Nanobody design against a Methanomicrobiales toxin-antitoxin translational repressor

Target sequence: MPYTVIWTEKALKNLKKLPRETAARIVAAVERTRANPLDHLHPLRGSPYFKLRVGNYRVILDLRKKAMIVYVIKVGKRENVYDRI

Starting nanobody: QVQLQESGGGLVQAGGSLRLSCAASGTTSGVLYWGWYRQAPGKEREFVATILINDLTVYADSVKGRFTISRDNAKNTVYLQMNSLKPEDTAVYYCAVQLASDPARAYWGQGTQVTVSS

The predicted pose of the binder on its target:
Amino acid sequence: MPYTVIWTEKALKNLKKLPRETAARIVAAVERTRANPLDHLHPLRGSPYFKLRVGNYRVILDLRKKAMIVYVIKVGKRENVYDRI
Amino acid sequence: QVQLQESGGGLVQAGGSLRLSCAASGTTSGVLYWGWYRQAPGKEREFVATILINDLTVYADSVKGRFTISRDNAKNTVYLQMNSLKPEDTAVYYCAVQLASDPARAYWGQGTQVTVSS
Repeated sequence: MPYTVIWTEKALKNLKKLPRETAARIVAAVERTRANPLDHLHPLRGSPYFKLRVGNYRVILDLRKKAMIVYVIKVGKRENVYDRI
Repeated sequence: QVQLQESGGGLVQAGGSLRLSCAASGTTSGVLYWGWYRQAPGKEREFVATILINDLTVYADSVKGRFTISRDNAKNTVYLQMNSLKPEDTAVYYCAVQLASDPARAYWGQGTQVTVSS
């Protein structure tokens, strides 16, 4: 069974601020990770979180392997998405 | 208790159409996310379409232009209009919802069978 994707309120607010086409690409990219998250996600240094690259944007995710859940924590441009992780 | 009920599945010839519905009961919460997923025999469950709170819609490449997701907030229901159906669309279709009142959890329906004959 593929992972369940849960969008946090912060991540949803981040998406609402983006151009529609960009937000759609980000959601599609996250949905593609469900079957094999580790094939698509890269660990963040010094953090339990992962990242997914979508053009100039980054998605920060919390991967809970035992629960089979991927929490989408935040979305932002690469130059500032890592602030206050 | 939150429950999701899918309906609208069935047998249809290739080129035909079906409209799936999924109604959530047992909650007055707003919906953050509706999704449709499908699972064909011997394959993993795959993403089909989603609609977010701001009506952003996203589709899998395999269904773009043929399927349309929509919702009716007054009925607490999400729909999937499936047009130009192909045998490869044959699957059990599942709805899922993420509620504002319980944002750390997704709720899943039991599924509805769609069979597309050639």

The target is the cytotoxic translational repressor of a toxin-antitoxin stability system. The site spans its N-terminal loop and strand (M1 to W7) and a helical surface from L12 to R34. The nanobody's CDR2 lies against the helical part, CDR1 and CDR3 reach the strand, and framework Y37 hydrogen bonds to target E31 and R34. Numbering is sequential along each chain and follows no antibody scheme.

All structures and outcomes here are predictions, and nothing about binding has been measured. Substitutions are always in the nanobody, and each trial is compared with the working design, the best one so far.

Trial 1. Q98N and P103R alter CDR3. Q98 packs against target I6 and hydrogen bonds to the backbone of W7, while P103 only grazes I6. The modelled interface deteriorates sharply. N98 keeps the packing but loses the hydrogen bond, plausibly because it is one carbon shorter. R103 merely brushes target I6 and Y71, and nanobody L56 loses contact with target A24.

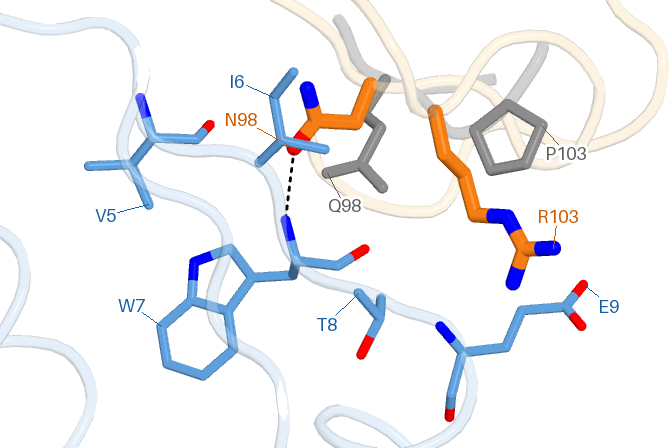
Q98N and P103R near target V5 to E9, with old side chains in gray, new ones in orange and target residues in blue. The close-ups each come from a single predicted structure, whose polar contacts are dashed; the text follows the consensus of the predictions, so the two can differ.

Trial 2. D55G removes a CDR2 side chain that has little contact with target R20. The design ranks far worse. G55 makes a backbone hydrogen bond to R20, but its neighbour N54 no longer packs on target K16. Glycine may loosen the loop, and the change also removes a negative charge near two basic target residues.

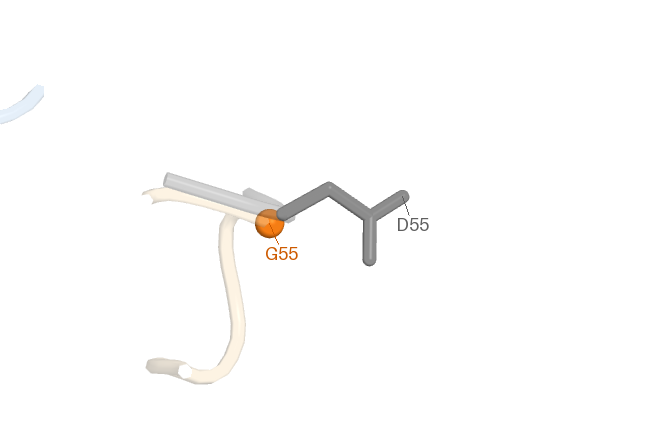
D55G, with no target residue close enough to be drawn.

Trial 3. I53D puts an acid at a CDR2 position that has no consistent contact with the target. The modelled interface improves, and D53 enters the working design. It forms a salt bridge with target K16, so the gain probably comes from trading an idle hydrophobic side chain for a complementary charge.

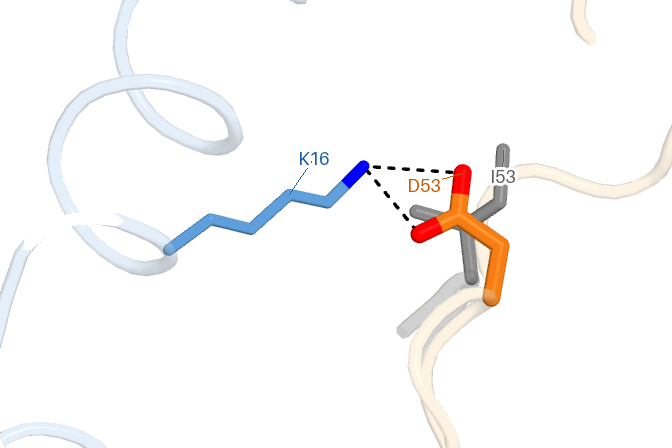
I53D beside target K16.

Trial 4. Y33F and Q98M change two residues at target W7. Y33 in CDR1 packs against it, and Q98 packs on both I6 and W7 while hydrogen bonding to the W7 backbone. This pair ranks much worse, and the nanobody has no reliably predicted placement. Both substitutions remove polar groups. Losing the Q98 amide is a plausible cause, but the two effects cannot be separated.

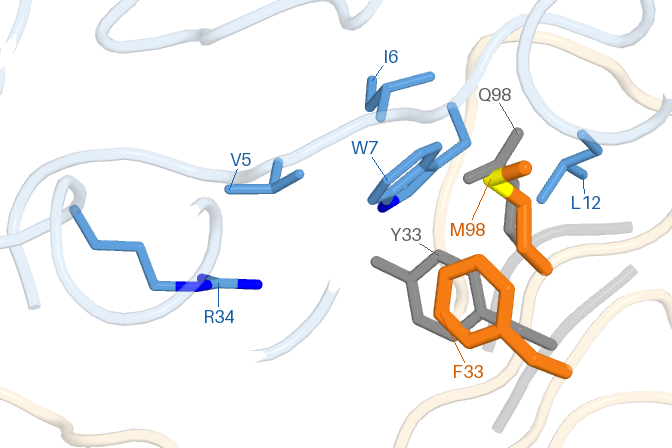
Q98M and Y33F among target V5, I6, W7, L12 and R34.

Trial 5. N54D and V58N both fall in CDR2. N54 packs on target K16 and hydrogen bonds through its backbone to R20, and V58 sits on target A24, V27 and A28. The modelled interface deteriorates severely, leaving the binding position uncertain. A polar amide seems poorly suited to the small hydrophobic patch under V58, although V58N is not tested alone.

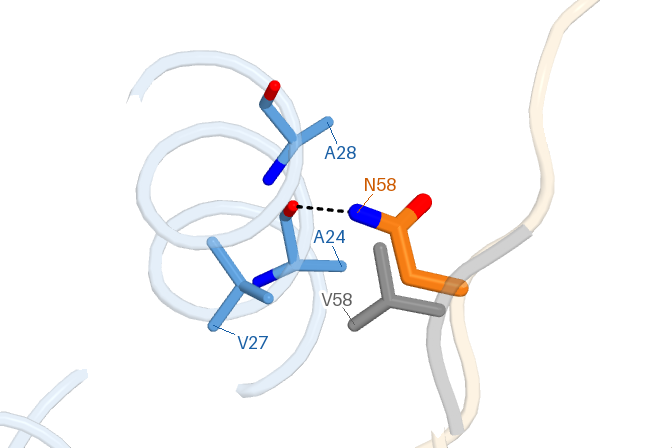
V58N at target A24, V27 and A28.

Trial 6. L32A shortens a CDR1 residue that packs on target L12, and P103R replaces a proline lightly touching target I6, W7 and E9. The result ranks worse. A32 hardly reaches L12, and R103 only skims I6 and Y71. Reduced packing or the loss of proline's rigidity could be responsible.

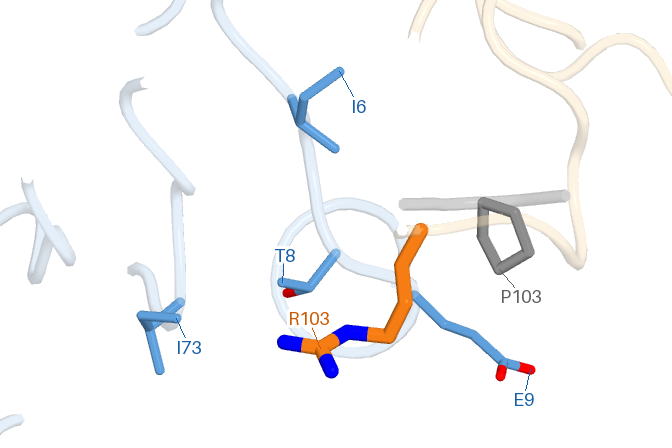
P103R near target I6, T8, E9 and I73.

Trial 7. V58Y enlarges the side chain resting on target A24, V27 and A28. On its own, it makes the design rank far worse, with no dependable model of the complex. The helix probably lies too close here to accommodate an aromatic ring, whereas compact valine fits.

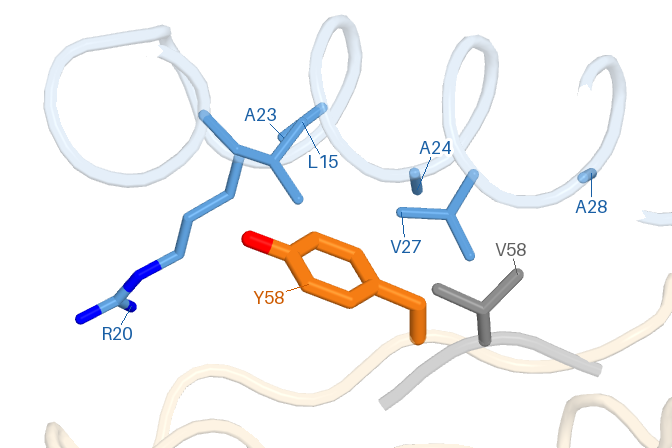
V58Y with target A24, V27, A28 and nearby helical residues.

Trial 8. D55K reverses the charge of a residue whose backbone now hydrogen bonds to target R20, and R105L changes a CDR3 residue with marginal contact to target I6. The modelled interface deteriorates. Both contacts persist, but nanobody A104 loses its backbone hydrogen bond to target Y71. Lysine near R20 may be unfavourable, which would agree with trial 2 in suggesting that the acid at 55 is useful.

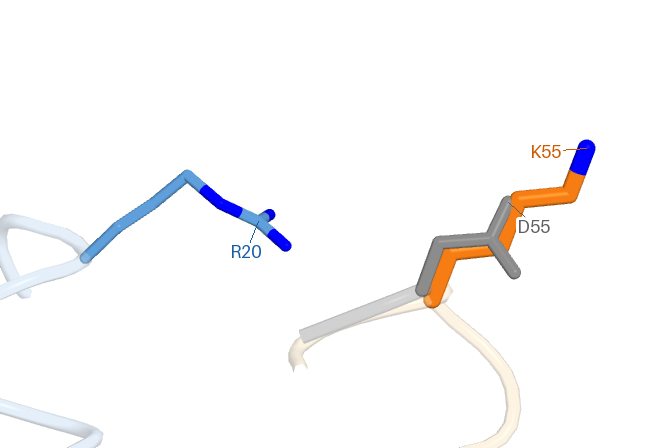
D55K beside target R20.

Trial 9. L56A and V58N change adjacent contacts with the helix: L56 packs on target R20 and A23, and V58 on A24, V27 and A28. The design ranks much worse, and the prediction settles on no clear arrangement. Shrinking one side chain and making the other polar probably strips away too much hydrophobic contact.

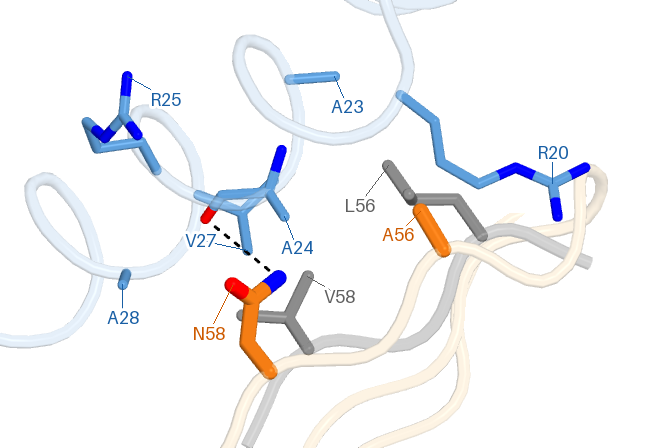
V58N and L56A along the target helix from R20 to A28.

Trial 10. T57E changes a CDR2 residue that just grazes target A24, and A104P changes the CDR3 residue whose backbone hydrogen bonds to target Y71. Together they rank better and join the working design. E57 still makes little contact, while P104 packs on target I6 and gives up the Y71 bond. Elsewhere, nanobody Y33 gains a hydrogen bond to target R34, and framework E44 packs on target A35 and hydrogen bonds to N36. Proline may steady CDR3 and glutamate may suit the basic surroundings, but neither can be credited alone.

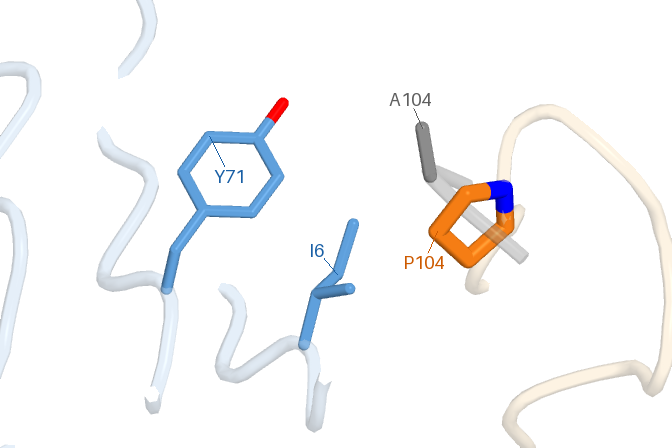
A104P with target I6 and Y71.

Trial 11. Q98L replaces the glutamine that packs on target I6 and W7 and hydrogen bonds to the W7 backbone. The modelled interface deteriorates. Leucine keeps both packing contacts but cannot make the bond. Nanobody Y33 also loses hydrogen bonds to target R34 and the V5 backbone, and nanobody W108 leaves target P2. This single change suggests that the amide helps hold the nanobody in register with the strand.

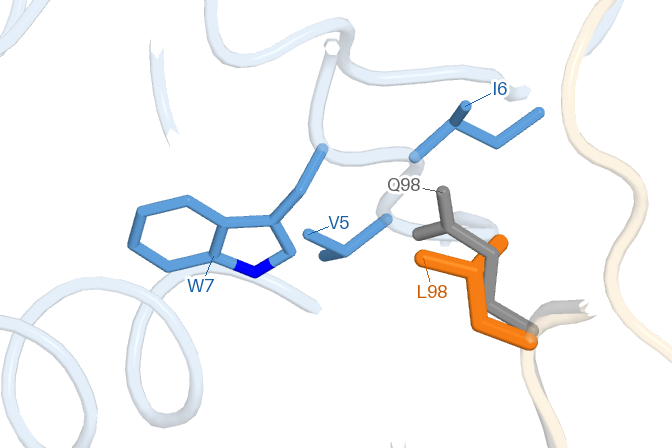
Q98L beside target V5, I6 and W7.

Trial 12. L32A trims the leucine that packs on target L12, while L52F enlarges a CDR2 residue that scarcely reaches target L15. The modelled interface improves, and both are carried forward. A32 retains little contact with L12, but F52 packs on target W7, L12, L15 and V27. Nanobody W108 gains a hydrogen bond to target T4, and E44 loses its bond to N36. The ring appears to fill a hydrophobic hollow between strand and helix. A32 may leave room for it, though their contributions are not isolated.

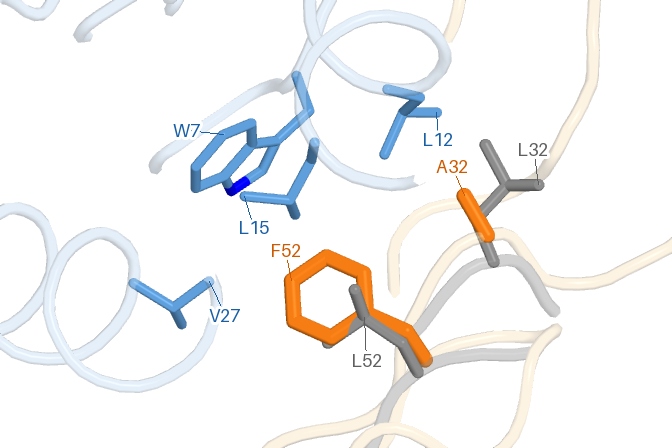
L52F and L32A among target W7, L12, L15 and V27.

Trial 13. Y33G removes a side chain that packs on target W7 and hydrogen bonds to R34 and the V5 backbone, and P104L replaces the proline on target I6. The combination ranks worse. G33 makes no lasting contact, and L104 shifts to target Y71, with packing and a backbone hydrogen bond. Nanobody Y37 loses its bond to R34, while F52 and Q98 lose packing on L15 and W7 respectively. An empty space at 33 may unsettle these neighbours.

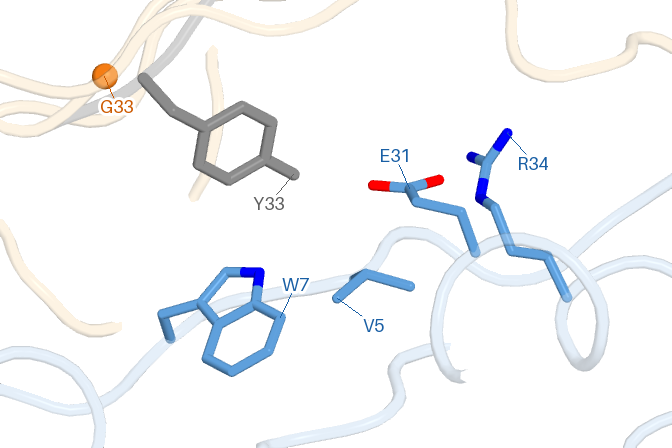
Y33G near target V5, W7, E31 and R34.

Trial 14. Y33E puts an acid in place of the tyrosine contacting target V5, W7 and R34, and L56F enlarges the leucine on target A23. The modelled interface deteriorates markedly. E33 lies close to target E31, where like charges probably repel. F56 packs on R20, A23 and A24, but nanobody F52, V58 and W108 lose contact with target W7, A28 and P2 respectively. The larger ring may share the blame.

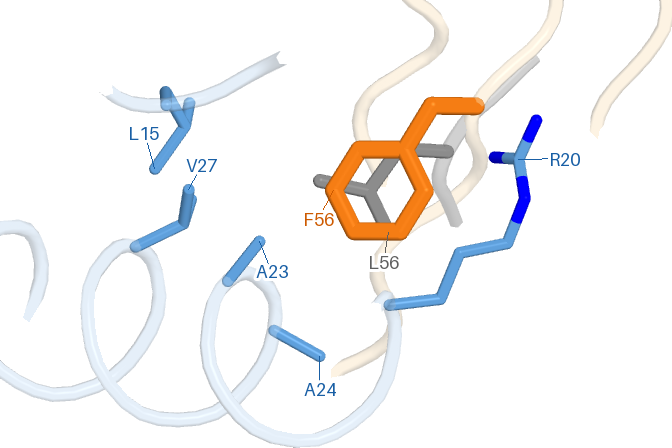
L56F with target L15, R20, A23, A24 and V27.

Trial 15. Y33L replaces the same tyrosine, and N54D changes the residue that packs on target K16 and hydrogen bonds through its backbone to R20. The design ranks about level, so the working design stays. L33 packs on W7 without the tyrosine's hydrogen bonds, and D54 keeps both contacts while adding a salt bridge to R20. Nanobody F52 and W108 lose packing on target W7 and P2. Gains and losses may cancel, and this tolerance of D54 makes V58N the likelier problem in trial 5.

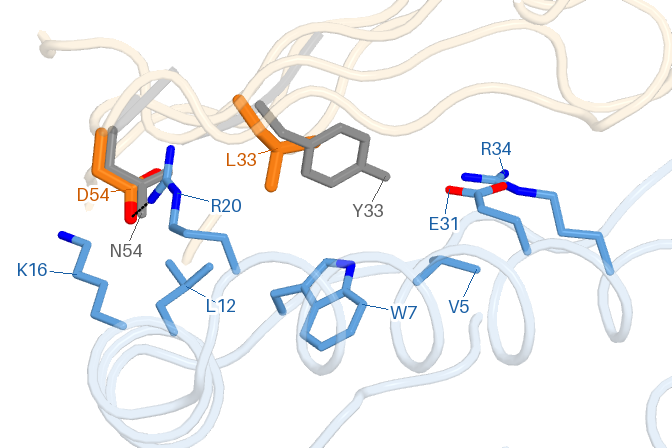
Y33L and N54D near target V5, W7, K16, R20 and R34.

Trial 16. N54H puts a ring at the position contacting target K16 and R20. The modelled interface holds roughly steady, and the substitution is not kept. H54 packs on K16 but lacks the backbone bond to R20, while nanobody E44 regains its bond to target N36. Position 54 seems to accept several polar side chains.

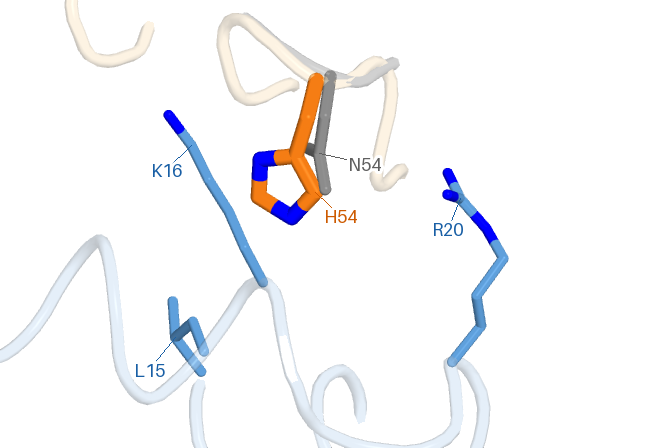
N54H beside target L15, K16 and R20.

Trial 17. Y33H swaps a smaller ring for the tyrosine that touches target V5, W7 and R34. The ranking is essentially unchanged, and Y33 stays. H33 packs on W7 but makes neither hydrogen bond, and nanobody F52 loses its W7 contact. As with leucine, covering W7 seems to matter more here than the tyrosine's hydrogen bonds.

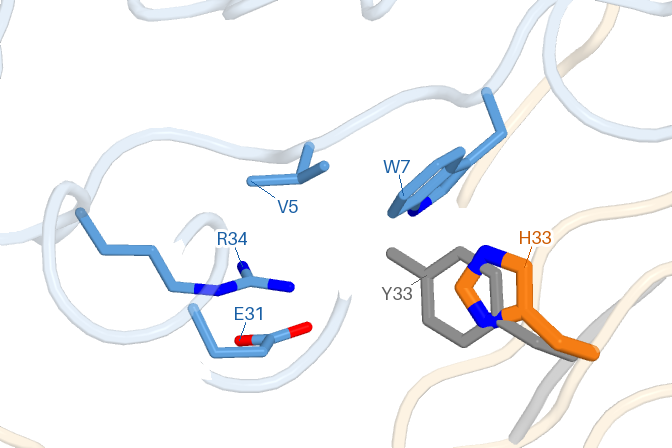
Y33H near target V5, W7, E31 and R34.

Trial 18. D53Y replaces the salt bridge partner of target K16, and Q98L replaces the glutamine on target I6 and W7. The design ranks far worse. Y53 packs on target L12 instead, and L98 retains only I6. Nanobody F52 loses target L15, and W108 loses its bond to target T4. The drop exceeds that of Q98L alone in an earlier working design, which suggests an added cost from losing the salt bridge.

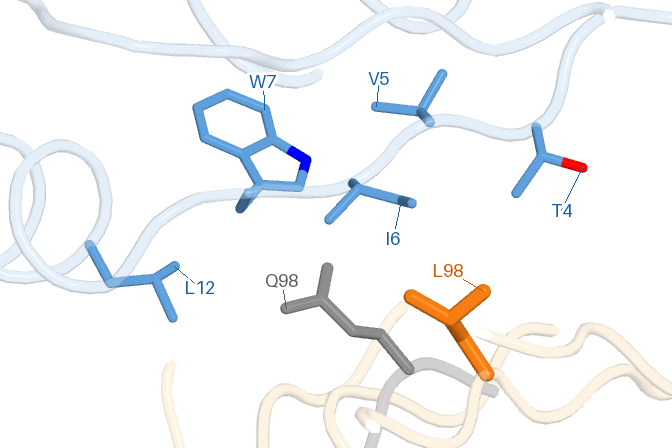
Q98L with target T4 to W7 and L12.

Trial 19. Y33N and Q98N shorten two residues that pack on target W7 and hydrogen bond to the strand's backbone. The modelled interface deteriorates. N33 barely reaches W7, and N98 bonds to the backbone of V5 instead of W7. Nanobody A32 and P104 gain packing on target L12 and Y71, while W108 loses P2. Both asparagines seem too short to cover W7.

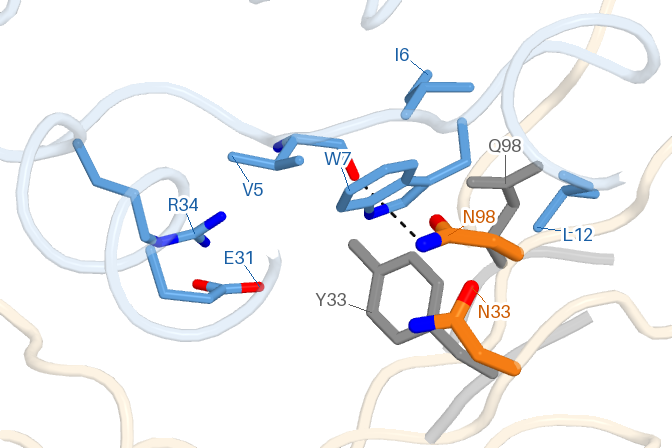
Q98N and Y33N near target V5, I6, W7 and R34.

The best design overall comes from trial 12 and carries L32A, L52F, I53D, T57E and A104P. It ranks far better than the starting nanobody, and its interface is predicted with confidence.

Final nanobody: QVQLQESGGGLVQAGGSLRLSCAASGTTSGVAYWGWYRQAPGKEREFVATIFDNDLEVYADSVKGRFTISRDNAKNTVYLQMNSLKPEDTAVYYCAVQLASDPPRAYWGQGTQVTVSS

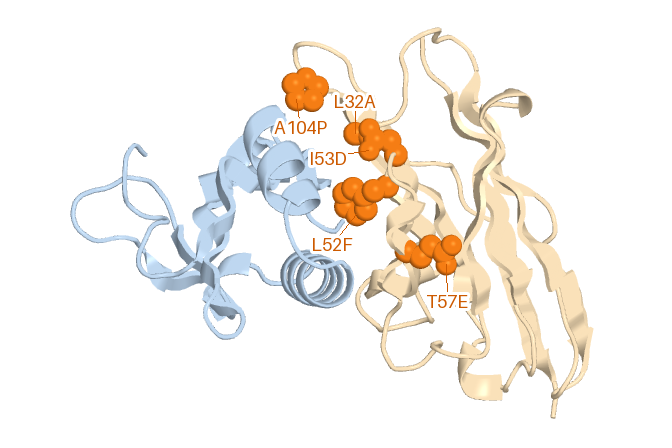
The final complex, with the target in pale blue, the nanobody in pale orange and the side chains that differ from the start as orange spheres.

Along the target's strand, the predictions favour glutamine at nanobody position 98, which both packs and reaches the W7 backbone. Position 33 prefers a side chain large enough to cover W7: tyrosine, histidine or, when paired with D54, leucine. Proline at 104, lying on I6, and phenylalanine at 52, filling the space between W7, L12, L15 and V27, each belong to a favourable pair of substitutions.

Along the helical surface, the predictions favour compact, hydrophobic V58 on A24, V27 and A28, with L56 beside it on A23. An acid at 53 pairs with target K16, aspartate is preferred at 55 near R20, and 54 is more permissive. The framework completes the modelled interface, with Y37 and F47 at target E31, Y37 also at R34, and R45 and W108 at the N-terminus, though none of these is varied.

The predictions argue against a bulky or polar residue at 58, losing the amide or the reach of Q98, and removing the acids at 53 and 55. They also caution against a small residue at 33, or an acid there facing target E31, although those substitutions are seen only in pairs.